A glutamate on one of the target's helices offered a negative charge right beside a nonpolar patch of phenylalanine, leucine and alanine. The target was an unannotated protein from a freshwater metagenome, possibly just one domain of it, and the binder was a nanobody. All structures and binding outcomes here were computed, not measured.

Target sequence: MLRDDADALDQLAETEFAAHEPLSLEIARLEKLPKAIRTRVLRLAIYAAGAPTGSLGADHITPIEAFITDWSGQGPSDLPGGVRVSRISGRLSLSR

Starting nanobody, numbered sequentially along the chain: EVQLVESGGGLVQAGGSLRLSCVASGIIISLHFLAWYRQPPGNERDWVATISPESPASADSVKGRFTVSRDNAKNTLYLQMNSLEPEDTATYYCWDITSNIWGQGTLVTVSS

That glutamate, the target's Glu14, touched the binder's Phe33 in CDR1 and Ser52 in CDR2, and lay close to the binder's like-charged Glu54. Framework Trp47 rested on the target's loop from His20 to Pro22, while Trp95 and Ile97 in CDR3 also reached Pro22. Each design was built on the best so far, called the reference, and compared with it. All mutations were in the binder.

The first design combined T50Y and S52H in CDR2, where Thr50 had rested on the target's Ala18 and Ser52 on Glu14. It scored far below the starting reference, and no reliable binding arrangement emerged. Two rings may have been too bulky so close to the helix, though their effects could not be separated.

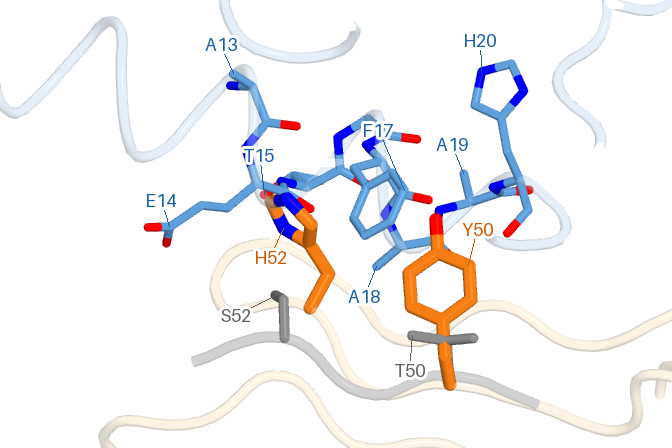
T50Y and S52H overlaid on the earlier pose near Glu14 and Ala18, with old side chains gray, new ones orange and target residues blue. The close-ups each come from a single predicted structure, whose polar contacts are dashed; some don't hold up in repeat predictions, and the text doesn't count them.

S52Q alone lengthened the side chain that met Glu14. It was predicted to be very harmful, leaving the complex without a dependable pose. Glutamine can hydrogen-bond to a carboxylate, but there was probably too little room for it.

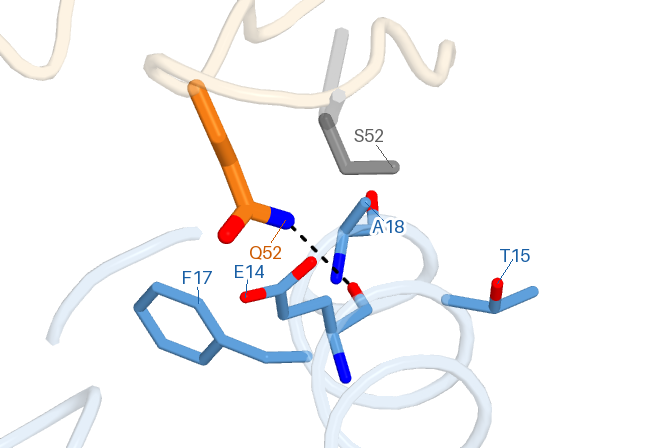
S52Q with the target's Glu14, Thr15, Phe17 and Ala18.

Next, T50R replaced the threonine on Ala18, while A57T changed a CDR2 alanine that only grazed Ala18 and Ala19. The design underperformed badly in silico and could not be placed with confidence. Both mutations added bulk opposite small alanines, which suggested crowding.

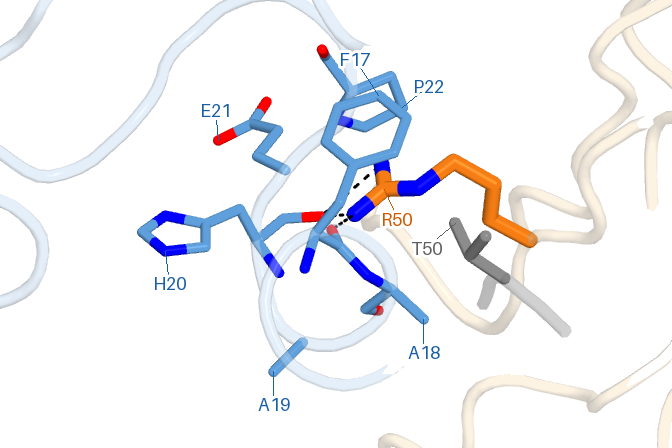
T50R beside the target's Phe17 through Pro22.

F33A removed the ring that lay against the target's Glu14, Phe17 and Leu44. The design scored far below the reference, with no convincing pose. A lone methyl group presumably could not cover this largely nonpolar patch.

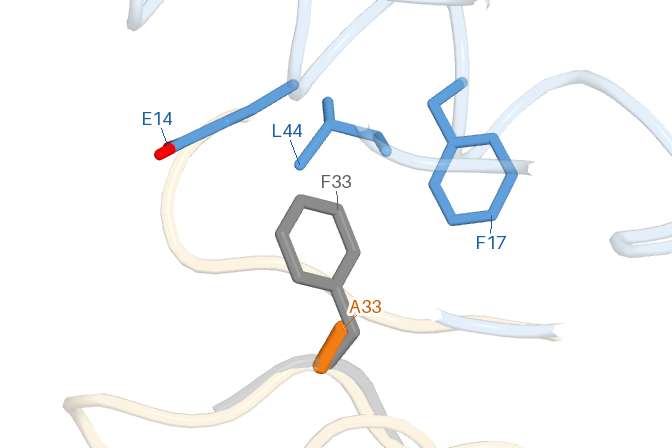
F33A overlaid on the earlier pose, facing Glu14, Phe17 and Leu44.

F33T put a small polar residue in place of the same ring, and T50D put an acid in place of the threonine on Ala18. Together they were predicted to be very harmful, and the binder's placement was uncertain. Lost nonpolar cover or a poorly solvated charge could each have been responsible.

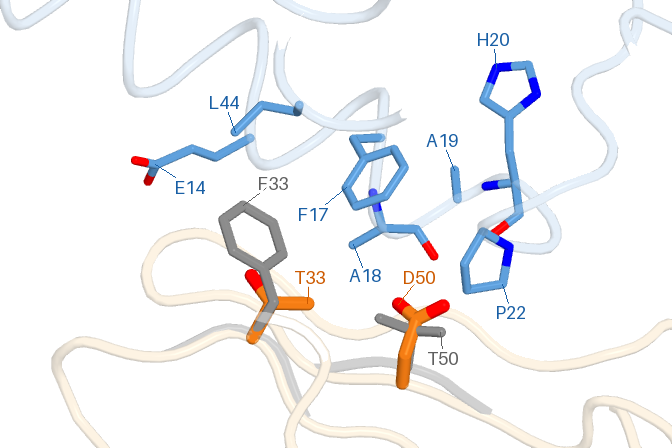
F33T and T50D overlaid on the earlier pose near Phe17, Ala18 and Leu44.

S52A took the hydroxyl off the serine touching Glu14. This design outperformed the reference by a wide margin in silico and replaced it. Ala52 still packed against Glu14, and the binder's Glu54 no longer sat close to that acid. The smaller side chain may have allowed a snugger fit with less charge repulsion.

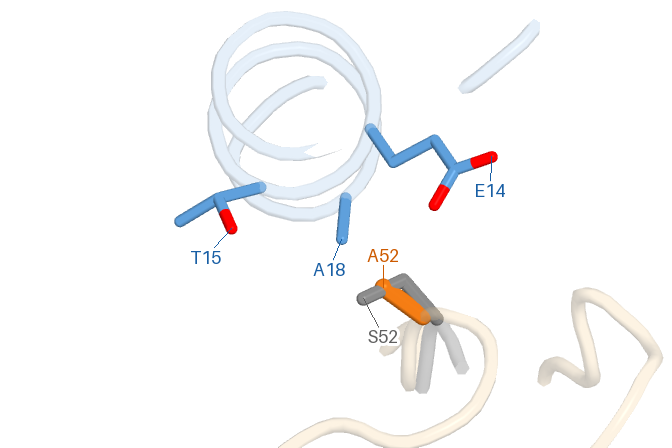
S52A with the target's Glu14, Thr15 and Ala18.

The next design carried F33I, P53R and S99N. Phe33 had covered Glu14, Phe17 and Leu44, Pro53 in CDR2 had just brushed Glu14, and Ser99 in CDR3 had made no lasting contact. It scored above the reference, and all three mutations were carried forward. Ile33 kept the ring's partners, Arg53 packed against Gln11 and formed a salt bridge with Glu14, and Asn99 stayed clear of the target. Elsewhere, the binder's Tyr37 gained contact with Pro22, Ala57 with Ala19, and Trp95 with Ala48. The salt bridge was a plausible contributor, but no mutation was tested alone.

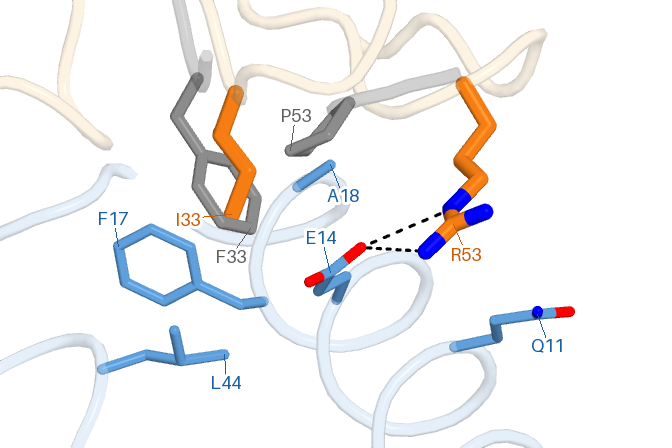
F33I and P53R with the target's Gln11, Glu14, Phe17 and Leu44.

I33M and T50M placed methionines where isoleucine had met Glu14, Phe17 and Leu44 and threonine had met Ala18. The pair underperformed heavily in silico, yielding no trustworthy pose. Nonpolar character was apparently not enough, perhaps because the longer chains fitted poorly.

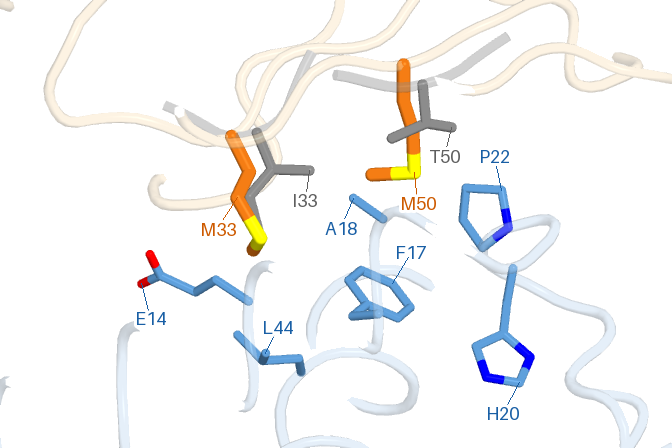
I33M and T50M near the target's Phe17, Ala18 and Leu44.

T50L, A52I and R53S changed the CDR2 residues that touched Ala18, Glu14, and both Gln11 and Glu14, respectively. The result scored far below the reference, and its position on the target was unresolved. It enlarged two close-lying side chains and removed the salt-bridging arginine, so several explanations remained open.

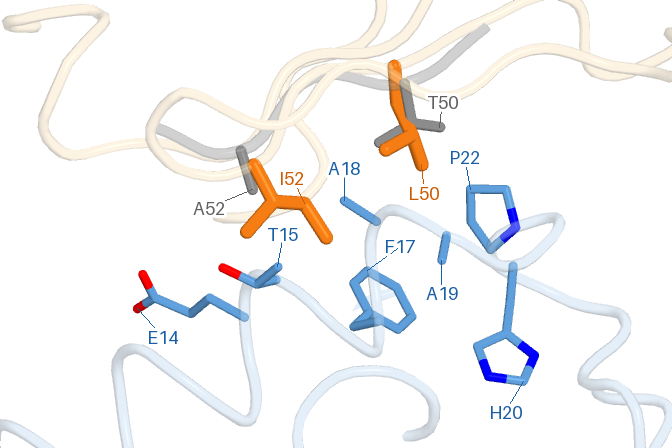
T50L and A52I overlaid on the earlier pose near Glu14 and Ala18.

I33R, T50N and R53Y then replaced the isoleucine on the nonpolar patch, the threonine on Ala18 and the arginine paired with Glu14. This combination was predicted to be very harmful. Yet Arg33 formed a salt bridge with Glu14 and touched Phe17, Asn50 hydrogen-bonded to the backbone of Ala18 and His20 and touched Pro22, and Tyr53 hydrogen-bonded to Glu14. Position 33 no longer reached Leu44, however, while Ala52 lost Glu14 and Ile97 lost Phe17. New polar bonds seemingly could not repay the lost packing.

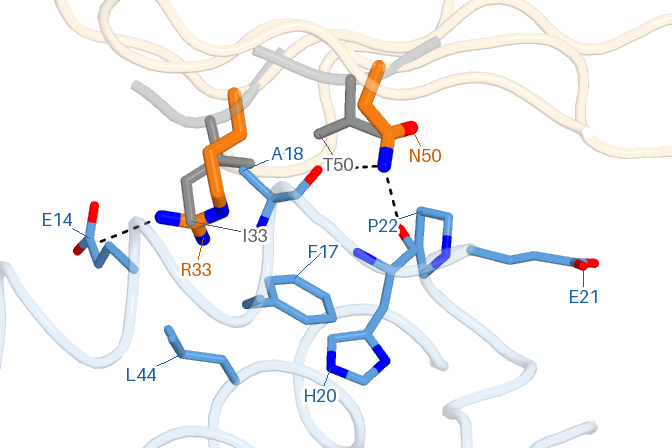
I33R and T50N with the target's Glu14, Phe17, Ala18, His20 and Leu44.

R53H exchanged the arginine that met Gln11 and Glu14, and A57G removed the methyl group resting on Ala19. The pair was predicted to be helpful and became the new reference. His53 packed against Gln11 and Glu14 and hydrogen-bonded to the latter, while Gly57 only skimmed Ala18 and Ala19. A salt bridge was thus dispensable. The compact ring or the extra room at position 57 might have explained the gain.

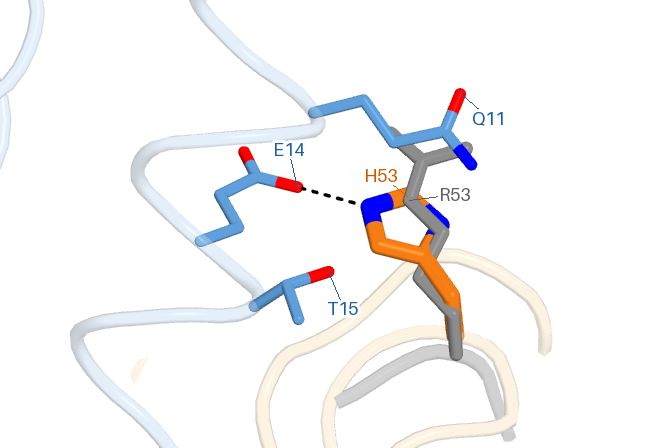
R53H with the target's Gln11, Glu14 and Thr15.

A52P introduced a ring in place of the alanine against Glu14. In silico it fell far short of the reference. Pro52 touched both Glu14 and Ala18, but His53 lost Gln11, Trp95 lost Ala48 and Ile97 lost Phe17. Proline's bulk or its constrained backbone probably shifted the binder, with effects as far away as CDR3.

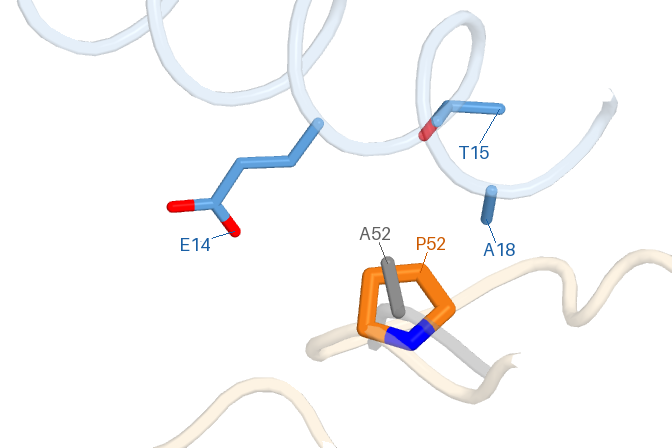
A52P with the target's Glu14, Thr15 and Ala18.

H53L and G57L substituted leucines for the histidine bonded to Glu14 and the glycine near Ala18 and Ala19. The design scored far below the reference. Leu57 reached Ala19 and His20, but Leu53 made no stable contact, and Trp47, Ala52 and Ser55 lost His20, Glu14 and Thr15, respectively. Leucine's side chain cannot hydrogen-bond to Glu14, and bulk at position 57 may have pried CDR2 away.

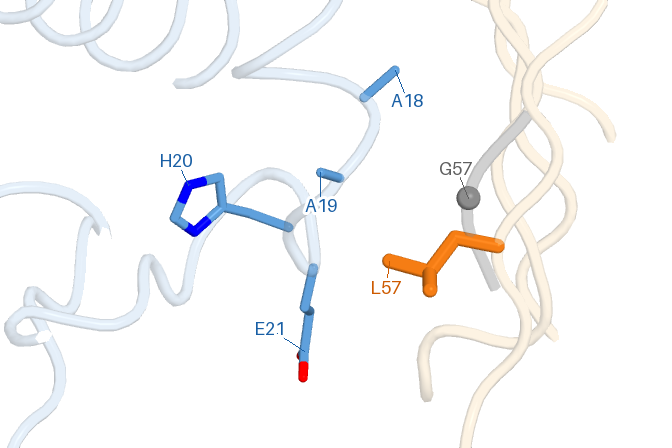
G57L beside the target's Ala18 through Glu21.

I33L, T50F and W95M altered the residues on the nonpolar patch, Ala18 and Ala48, respectively. They were predicted to be very harmful together, and no credible pose was found. With position 50 enlarged as well, the result said little about leucine at 33 or methionine at 95.

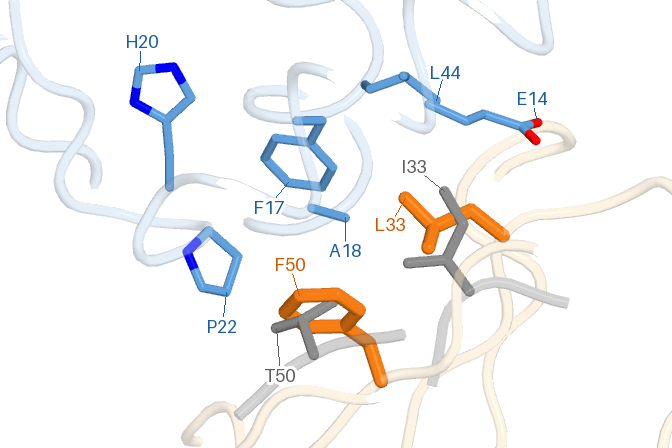
I33L and T50F near the target's Phe17, Ala18 and Leu44.

G57R and N100Y enlarged two residues on the fringe, the glycine by Ala18 and Ala19 and a CDR3 asparagine that grazed Ala48. This design greatly underperformed in silico and lacked a reliable pose. Light contact may not have meant spare room at either position.

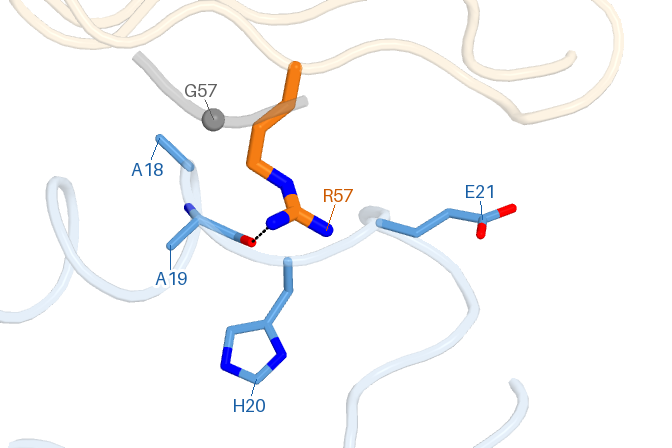
G57R beside the target's Ala18 through Glu21.

T50R, this time alone, replaced the threonine on Ala18. It scored far below the reference, again without a well-defined complex. Here position 50 alone accounted for the drop, probably because a long, charged chain could not fit against the helix.

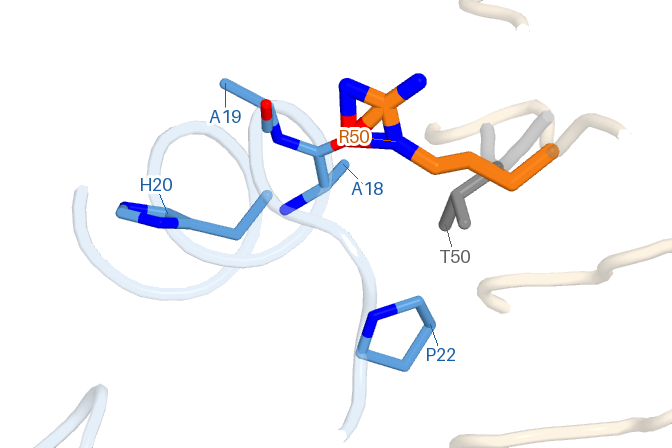
T50R with the target's Ala18, Ala19, His20 and Pro22.

S55E and G57D put acids into CDR2, replacing the serine on Thr15 and the glycine near Ala18 and Ala19. The prediction was that they were very harmful. Glu55 still touched Thr15 and Asp57 met Ala19, so the contacts did not explain the loss. Repulsion from the target's nearby acids was one possibility.

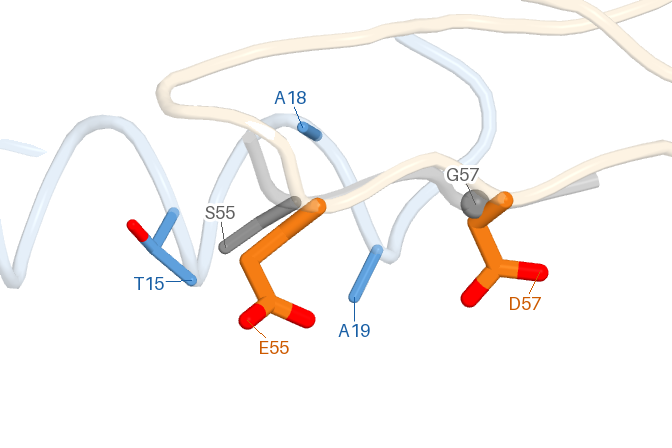
S55E and G57D with the target's Thr15, Ala18 and Ala19.

The best design overall was the one that introduced R53H and A57G, and it also carried F33I, S52A and S99N. It scored far above the starting nanobody, with a confidently predicted interface.

Final sequence: EVQLVESGGGLVQAGGSLRLSCVASGIIISLHILAWYRQPPGNERDWVATIAHESPGSADSVKGRFTVSRDNAKNTLYLQMNSLEPEDTATYYCWDITNNIWGQGTLVTVSS

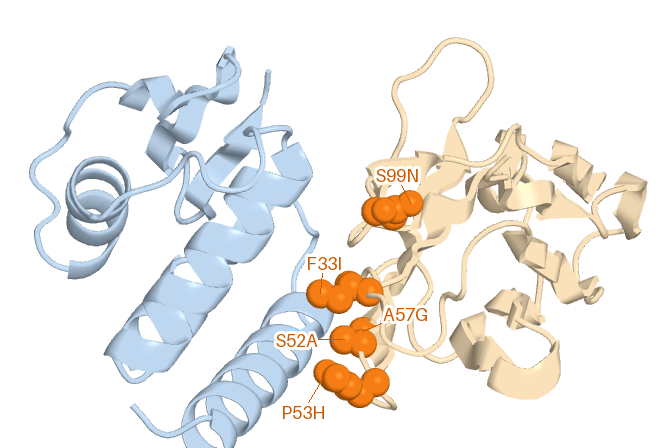
The final complex, with the target pale blue, the binder pale orange and side chains that differ from the start as orange spheres.

For this target, the predictions favored a close fit along the helix bearing Glu14. Binder position 33 needed a substantial nonpolar side chain, isoleucine or phenylalanine, over Phe17 and Leu44. Position 52 did best as alanine, and position 50 as threonine, although only arginine was tested there alone. The improved designs that changed position 53 offered Glu14 a polar partner that also reached Gln11, histidine in the best case. Position 57 fared best when tiny, and Ser55 rested on Thr15. Tyr37 and Trp47 covered the Pro22 loop, Trp95 met Ala48, and Ile97 spanned Phe17, Pro22 and Ala48, though none of these was varied alone. The predictions argued against bulk at 50, 52 or 57, extra acids in CDR2, and polar bonds gained at the expense of nonpolar packing.